The target is phloretin hydrolase.

Target sequence: MTNVKNEKSQGSKPESMDLVIDHELIGVTPEMIDWWWKNMVNSAYYKLWHPDDHVSIEWEVPPVREGNIGAIHIAEEKIGDSPVTKLHIKVVDPATSPIVATYSHVRATCMIDANGNPATWIVHEYESQPGGTRMRSTFRLPADSPKQFVDALRKHNKEEMGQFPKFLPGLYRQNN

Starting minibinder sequence: MSKREEDIELLLWFIRTVKDLPGVKDNPGLNRALDAIYRKLEELARRAGSPDPSIDDQVREAHRRLDDVMREVRRAQ

Every structure and outcome here is a computed prediction, and nothing has been measured.

Problem. The starting design is the first baseline. After the replacement of its Glu9 with Gln, how well does it bind?

Solution. Less well than before, by prediction. Glu9, in the binder's first helix, rests against the target's Pro146, whereas Gln9 finds no lasting partner. Binder Leu10 picks up Pro146, but binder Met70 loses target Thr85. The two side chains are similar in size, so the charge may help position this helix. Glu9 stays.

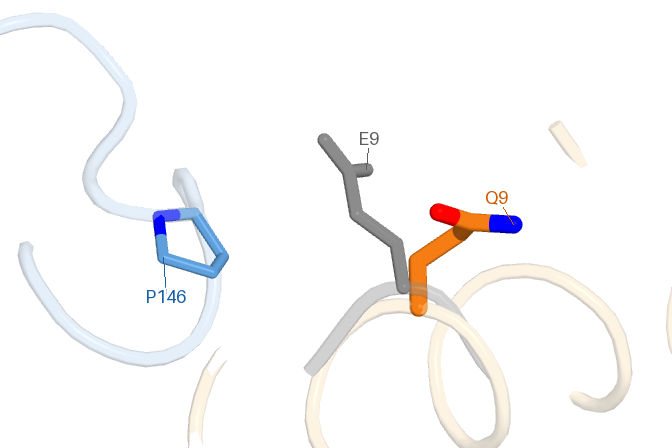
Binder Glu9 to Gln beside target Pro146, with the old side chain gray, the new one orange and the target blue. Only one of the repeated predictions is pictured each time, with dashes for its possible hydrogen bonds; some don't hold up in repeat predictions, and the text doesn't count them.

Problem. Could you say whether Asp20 to Asn is a favourable change to the binder?

Solution. Yes, it is predicted to be favourable. At the end of the first helix, either residue hydrogen-bonds through its backbone to the backbone of target Ala114. The contacts do not explain the gain, though a neutral amide may cost less than a carboxylate to bring against the target. Asn20 joins the baseline.

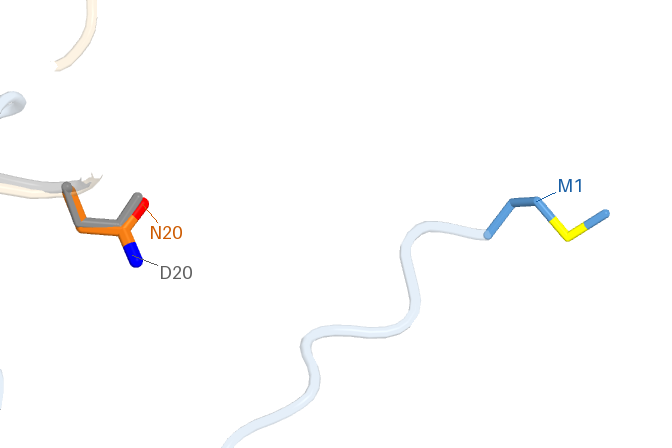
Binder Asp20 to Asn, with target Met1.

Problem. What would you expect from Leu10 to Asn in the binder's first helix?

Solution. Expect much weaker binding. Leu10 lies against the target's Asp81 and Phe149. Asn10 meets target Gln148 instead, and binder Glu9 comes away from target Pro146. A small polar amide is probably a poor substitute for leucine's hydrocarbon next to an aromatic ring. The baseline keeps Leu10.

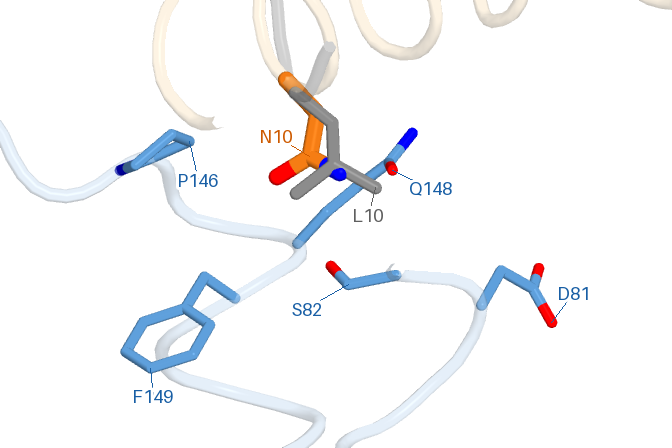
Binder Leu10 to Asn, with target Asp81, Gln148 and Phe149.

Problem. True or false: a binder carrying Phe14 to Tyr binds less tightly than the baseline.

Solution. True, it is predicted to bind far less tightly. Phe14, on the first helix, sits against the target's loop residues Ser82 and Pro83. The tyrosine variant cannot be placed reliably on the target, so its contacts are unknown. Tyrosine adds only a hydroxyl, which suggests that the site lacks either the room or a polar partner for one. Phe14 is retained.

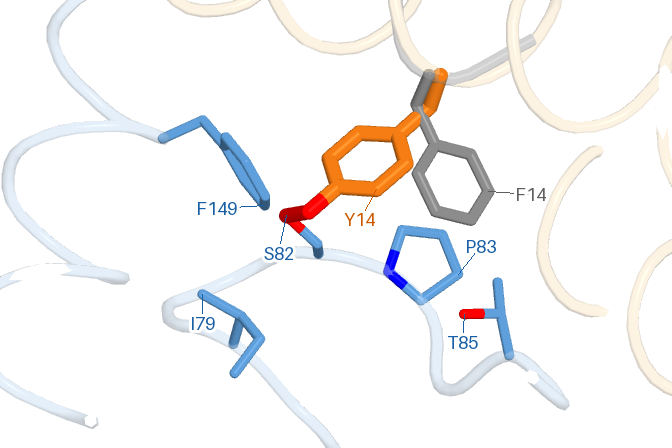
Binder Phe14 to Tyr, with target Ile79, Ser82, Pro83, Thr85 and Phe149.

Problem. After Leu21 to Gln, in the loop following the first helix, how well does the binder bind?

Solution. Better than before, the prediction says. Leu21 only grazes the target's Thr85, Lys86, Leu87 and Ala114. Gln21 hydrogen-bonds to Thr85 and to the backbone of Lys86, so an amide seems to suit this target strand better than a loosely fitted hydrocarbon. Nearby, the backbone of binder Arg74 gains a hydrogen bond to Lys86, while binder Gln77 loses its bond to that residue's backbone. Gln21 is carried forward.

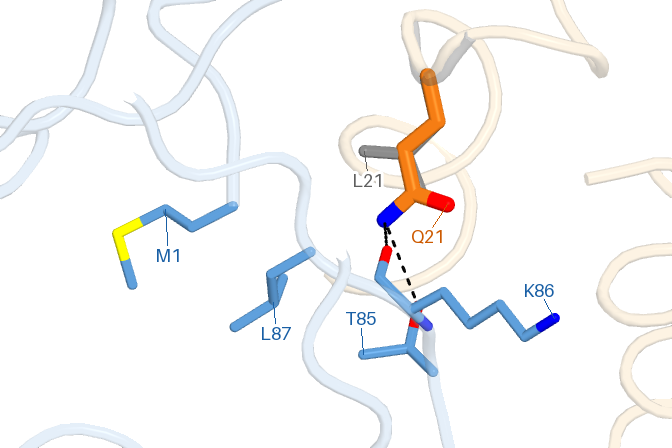
Binder Leu21 to Gln, with target Thr85, Lys86 and Leu87.

Problem. Is binder Leu10 to Phe a favourable replacement?

Solution. No, it is computed to be unfavourable. Phe10 keeps leucine's contact with target Phe149 and reaches target Ser82 and Gln148, but gives up Asp81. Binder Asp7 also ceases to sit near the like charge of target Asp81, without rescuing the design. Taken with the larger loss for asparagine, this suggests that the position needs both hydrophobicity and something like leucine's shape. Leu10 stays.

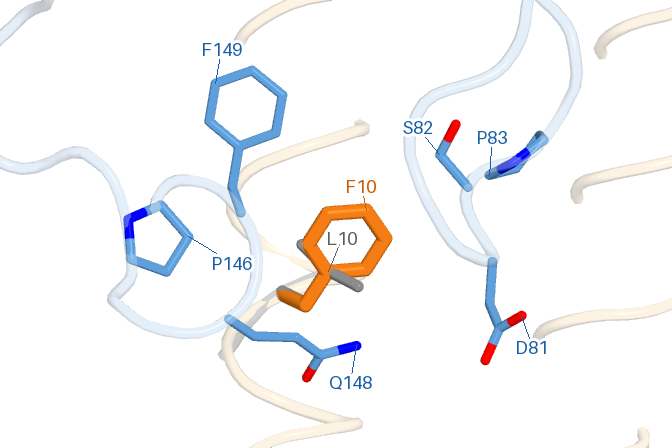
Binder Leu10 to Phe, with target Asp81, Ser82, Gln148 and Phe149.

Problem. What would you expect if Thr17 to Tyr were applied to the binder's first helix?

Solution. Expect weaker binding. Thr17 has no steady contact with the target, and Tyr17 merely brushes the target's Thr85, Leu87 and Met111. Meanwhile binder Gln21 loses its hydrogen bonds to target Thr85 and Lys86. The ring appears to disturb its neighbour while offering little packing in return. The baseline is unchanged.

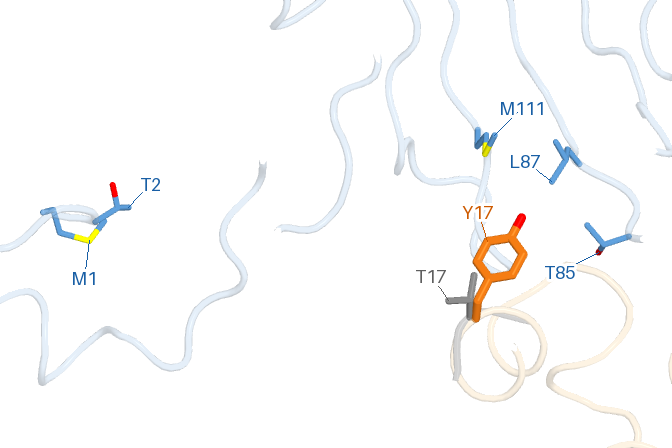
Binder Thr17 to Tyr, with target Thr85, Leu87 and Met111.

Problem. True or false: Arg75 to Lys makes the binder hold the target less tightly.

Solution. False; predicted binding is roughly equal. At this position in the third helix, neither side chain engages the target in any sustained way, and the positive charge is conserved. The baseline keeps Arg75.

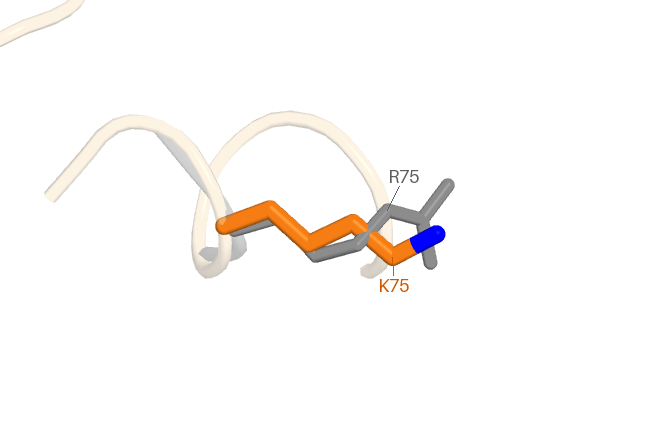
Binder Arg75 to Lys, with no target residue near enough to draw.

Problem. How well does the binder bind after Lys25 to Ala?

Solution. It is expected to bind about as well as before. Lys25, in the loop after the first helix, leans on target Ala114, which the short Ala25 scarcely reaches. Removing the charge and most of the side chain has little effect, so this contact probably contributes little. Lys25 remains.

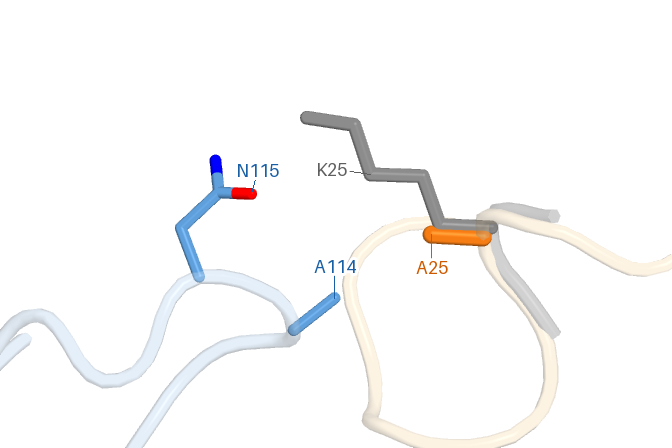
Binder Lys25 to Ala, with target Ala114 and Asn115.

Problem. Would you call Gln77 to Asn, at the binder's last residue, a favourable change?

Solution. No, it is predicted to be strongly unfavourable. Gln77 lies along target Lys86, whereas Asn77 hydrogen-bonds to it through its own backbone. Binder Arg74 loses its bond to the backbone of target Val84 and its packing against Thr85, and the distant binder Leu10 leaves target Phe149. Shortening the side chain by a methylene may pull the chain end into a position that shifts the whole binder. Gln77 is kept.

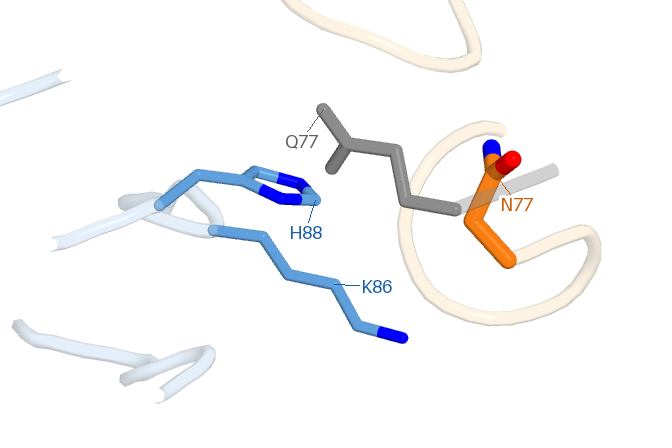
Binder Gln77 to Asn, with target Lys86 and His88.

Problem. What should follow from Met70 to Leu in the binder's third helix?

Solution. Expect much weaker binding. Met70 spans the target's Pro83 and Thr85, but Leu70 reaches only Pro83. Binder Leu10 loses target Phe149, and binder His63 loses its hydrogen bond to the backbone of target Asp81. New contacts fail to compensate: binder Leu11 meets Pro83, while binder Trp13 hydrogen-bonds to target Asp144 and binder Arg16 forms a salt bridge with it. Methionine's long, flexible chain probably fits where branched leucine forces the binder to resettle. Met70 stays.

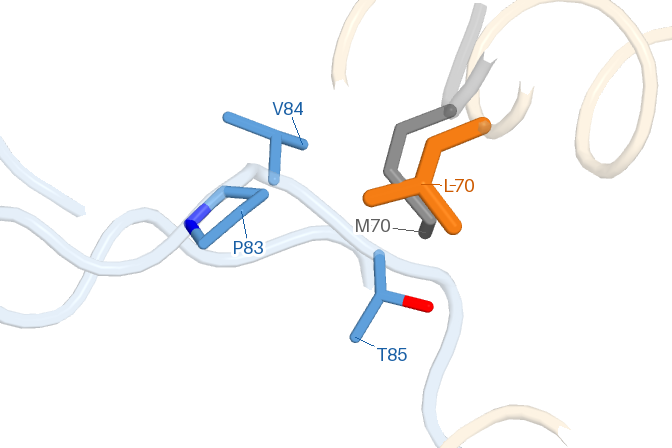
Binder Met70 to Leu, with target Pro83, Val84 and Thr85.

Problem. True or false: the binder with Thr17 to Trp binds less tightly than the baseline does.

Solution. False; modelled binding is about equal. Unlike threonine, Trp17 settles onto target Thr85 and Leu87. As with tyrosine, binder Gln21 loses its hydrogen bonds to that strand, but here the fuller packing plausibly repays the cost. With no net gain, Thr17 stays at this step.

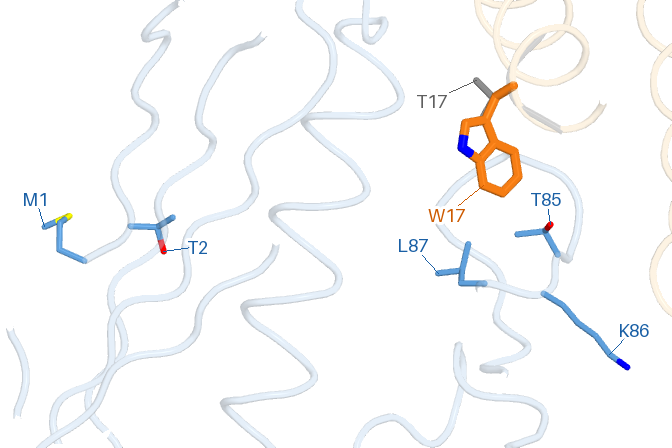
Binder Thr17 to Trp, with target Thr85, Lys86 and Leu87.

Problem. After Lys25 to Arg, how well does this binder bind?

Solution. About as well as before, by prediction. Arg25 preserves lysine's contact with target Ala114 and adds a hydrogen bond to target Asn115. Such a bond may gain little if it simply replaces bonds to water. Like the alanine step, this points to a tolerant position, and Lys25 is retained.

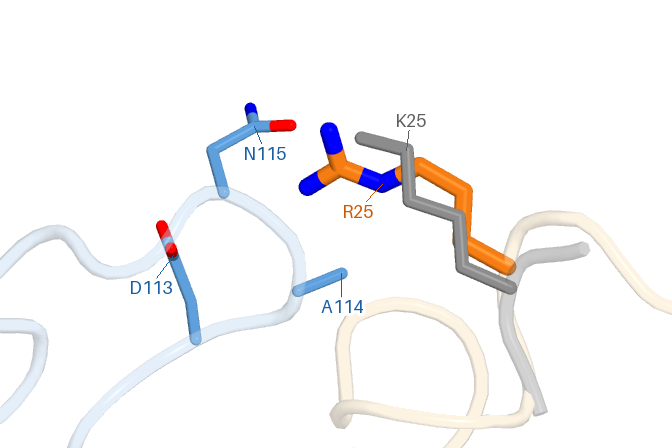
Binder Lys25 to Arg, with target Asp113, Ala114 and Asn115.

Problem. Could you say whether the binder replacements Glu6 to Arg, Asp7 to Pro, Lys25 to Arg and Gln77 to Glu are favourable together?

Solution. No, the prediction is strongly unfavourable. In the baseline, Glu6 skims target Gln148, Asp7 lies near target Asp81, Lys25 touches target Ala114 and Gln77 rests on target Lys86. The variant yields no trustworthy arrangement to compare with this. Proline could disrupt the first helix, since it lacks a backbone amide hydrogen. Arg25 is neutral alone, but the other replacements are not isolated, so none can be singled out. The whole set is dropped.

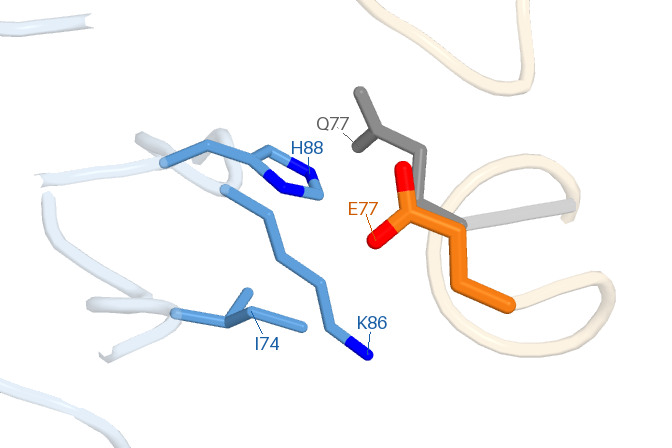
Binder Gln77 to Glu, with target Ile74, Lys86 and His88.

Problem. What would you expect of Leu66 to Ile in the binder's third helix?

Solution. Expect far weaker binding. Both isomers touch target Pro83, but their surroundings differ. Binder Met70 loses Pro83, binder Phe14 loses target Ser82, and binder Gln21 no longer bonds to the backbone of target Lys86. Binder Leu11 gains Pro83 and binder Arg16 pairs with target Asp144, as in the Leu70 variant. Branching next to the backbone probably upsets the close fit around the proline. Leu66 stays.

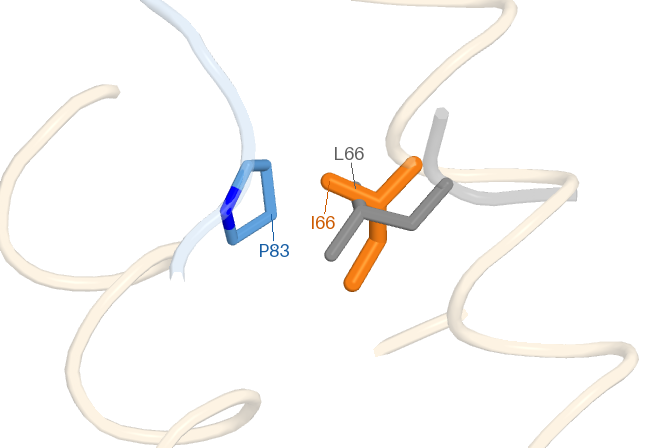
Binder Leu66 to Ile, with target Pro83.

Problem. True or false: a binder combining Thr17 to Gln, Ile37 to Val, Gln58 to Glu and Arg71 to Lys binds less tightly than the baseline.

Solution. False; it is predicted to bind more tightly. Gln17 lightly touches target Pro142, where threonine has no regular partner. Position 37 in the second helix and positions 58 and 71 in the third make no steady target contact before or after. Elsewhere, target Asp144 gains a hydrogen bond from binder Trp13 and a salt bridge with binder Arg16, and binder Pro22 meets target Ile112. These may help, although the same Asp144 contacts do not save the Leu70 variant. No single replacement can take the credit, and all four enter the baseline.

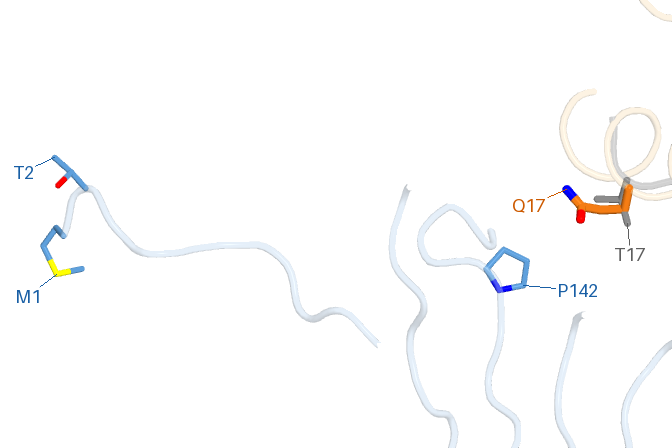
Binder Thr17 to Gln, with target Met1, Thr2 and Pro142.

Problem. After Val37 to Ile, which restores the starting residue, how well does the binder bind?

Solution. It is computed to bind about as well as before. Neither residue holds a contact with the target, though binder Pro22 loses target Ile112. This suggests that neither Val37 nor that contact is essential to the previous gain. The baseline keeps Val37.

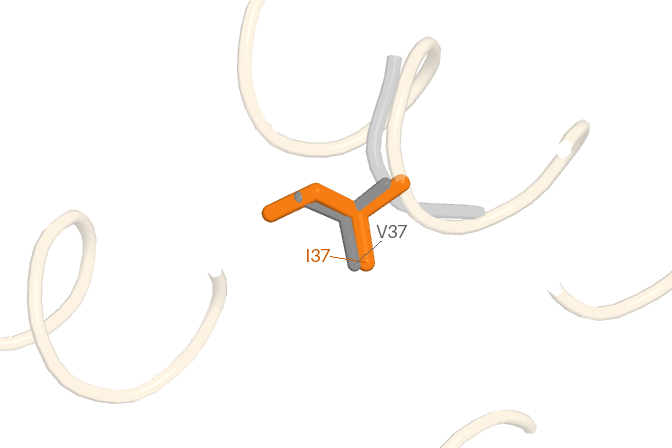
Binder Val37 to Ile, with no target residue close enough to show.

The best design overall carries Thr17 to Gln, Asp20 to Asn, Leu21 to Gln, Ile37 to Val, Gln58 to Glu and Arg71 to Lys. It is predicted to bind far better than the start, and its interface is modelled with confidence.

Final sequence: MSKREEDIELLLWFIRQVKNQPGVKDNPGLNRALDAVYRKLEELARRAGSPDPSIDDEVREAHRRLDDVMKEVRRAQ

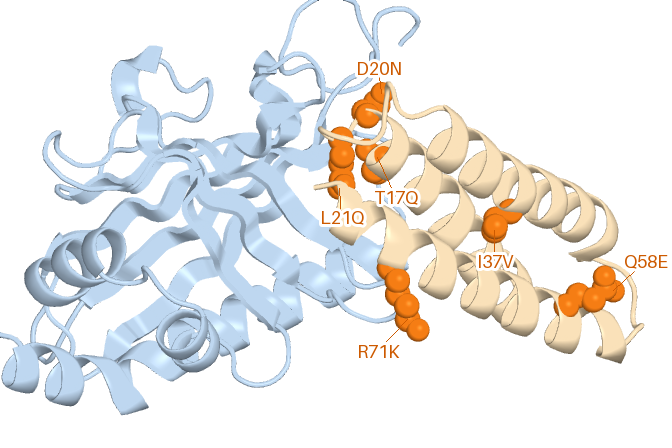
The final complex, with the target pale blue, the binder pale orange and the side chains that differ from the start as orange spheres.

The predictions favour a closely fitted hydrophobic patch around the target's Pro83, made of binder Phe14, Leu66 and Met70, with binder Leu10 reaching target Phe149. Even conservative replacements are costly here, so avoid an added hydroxyl at 14, altered branching at 66 or 70, and a small amide or a bulky ring at 10. Alongside, binder Glu9 is preferred to glutamine against target Pro146. Binder Trp13 covers the target's loop from Asp144 to Pro146 and binder Arg16 pairs with Asp144, though neither is tested by replacement.

Along the target's Val84 to Lys86, the predictions favour long polar side chains on the binder: Gln21 for hydrogen bonds, Gln77 rather than the shorter asparagine, and the untested Arg74, which also forms a salt bridge with target Glu76. Near target Ala114, binder position 20 does better with neutral asparagine than with aspartate. Glutamine is accommodated at binder position 17, whereas tyrosine and tryptophan there cost Gln21 its hydrogen bonds and bring no net gain. Binder positions 25, 37 and 75 tolerate the single replacements tried.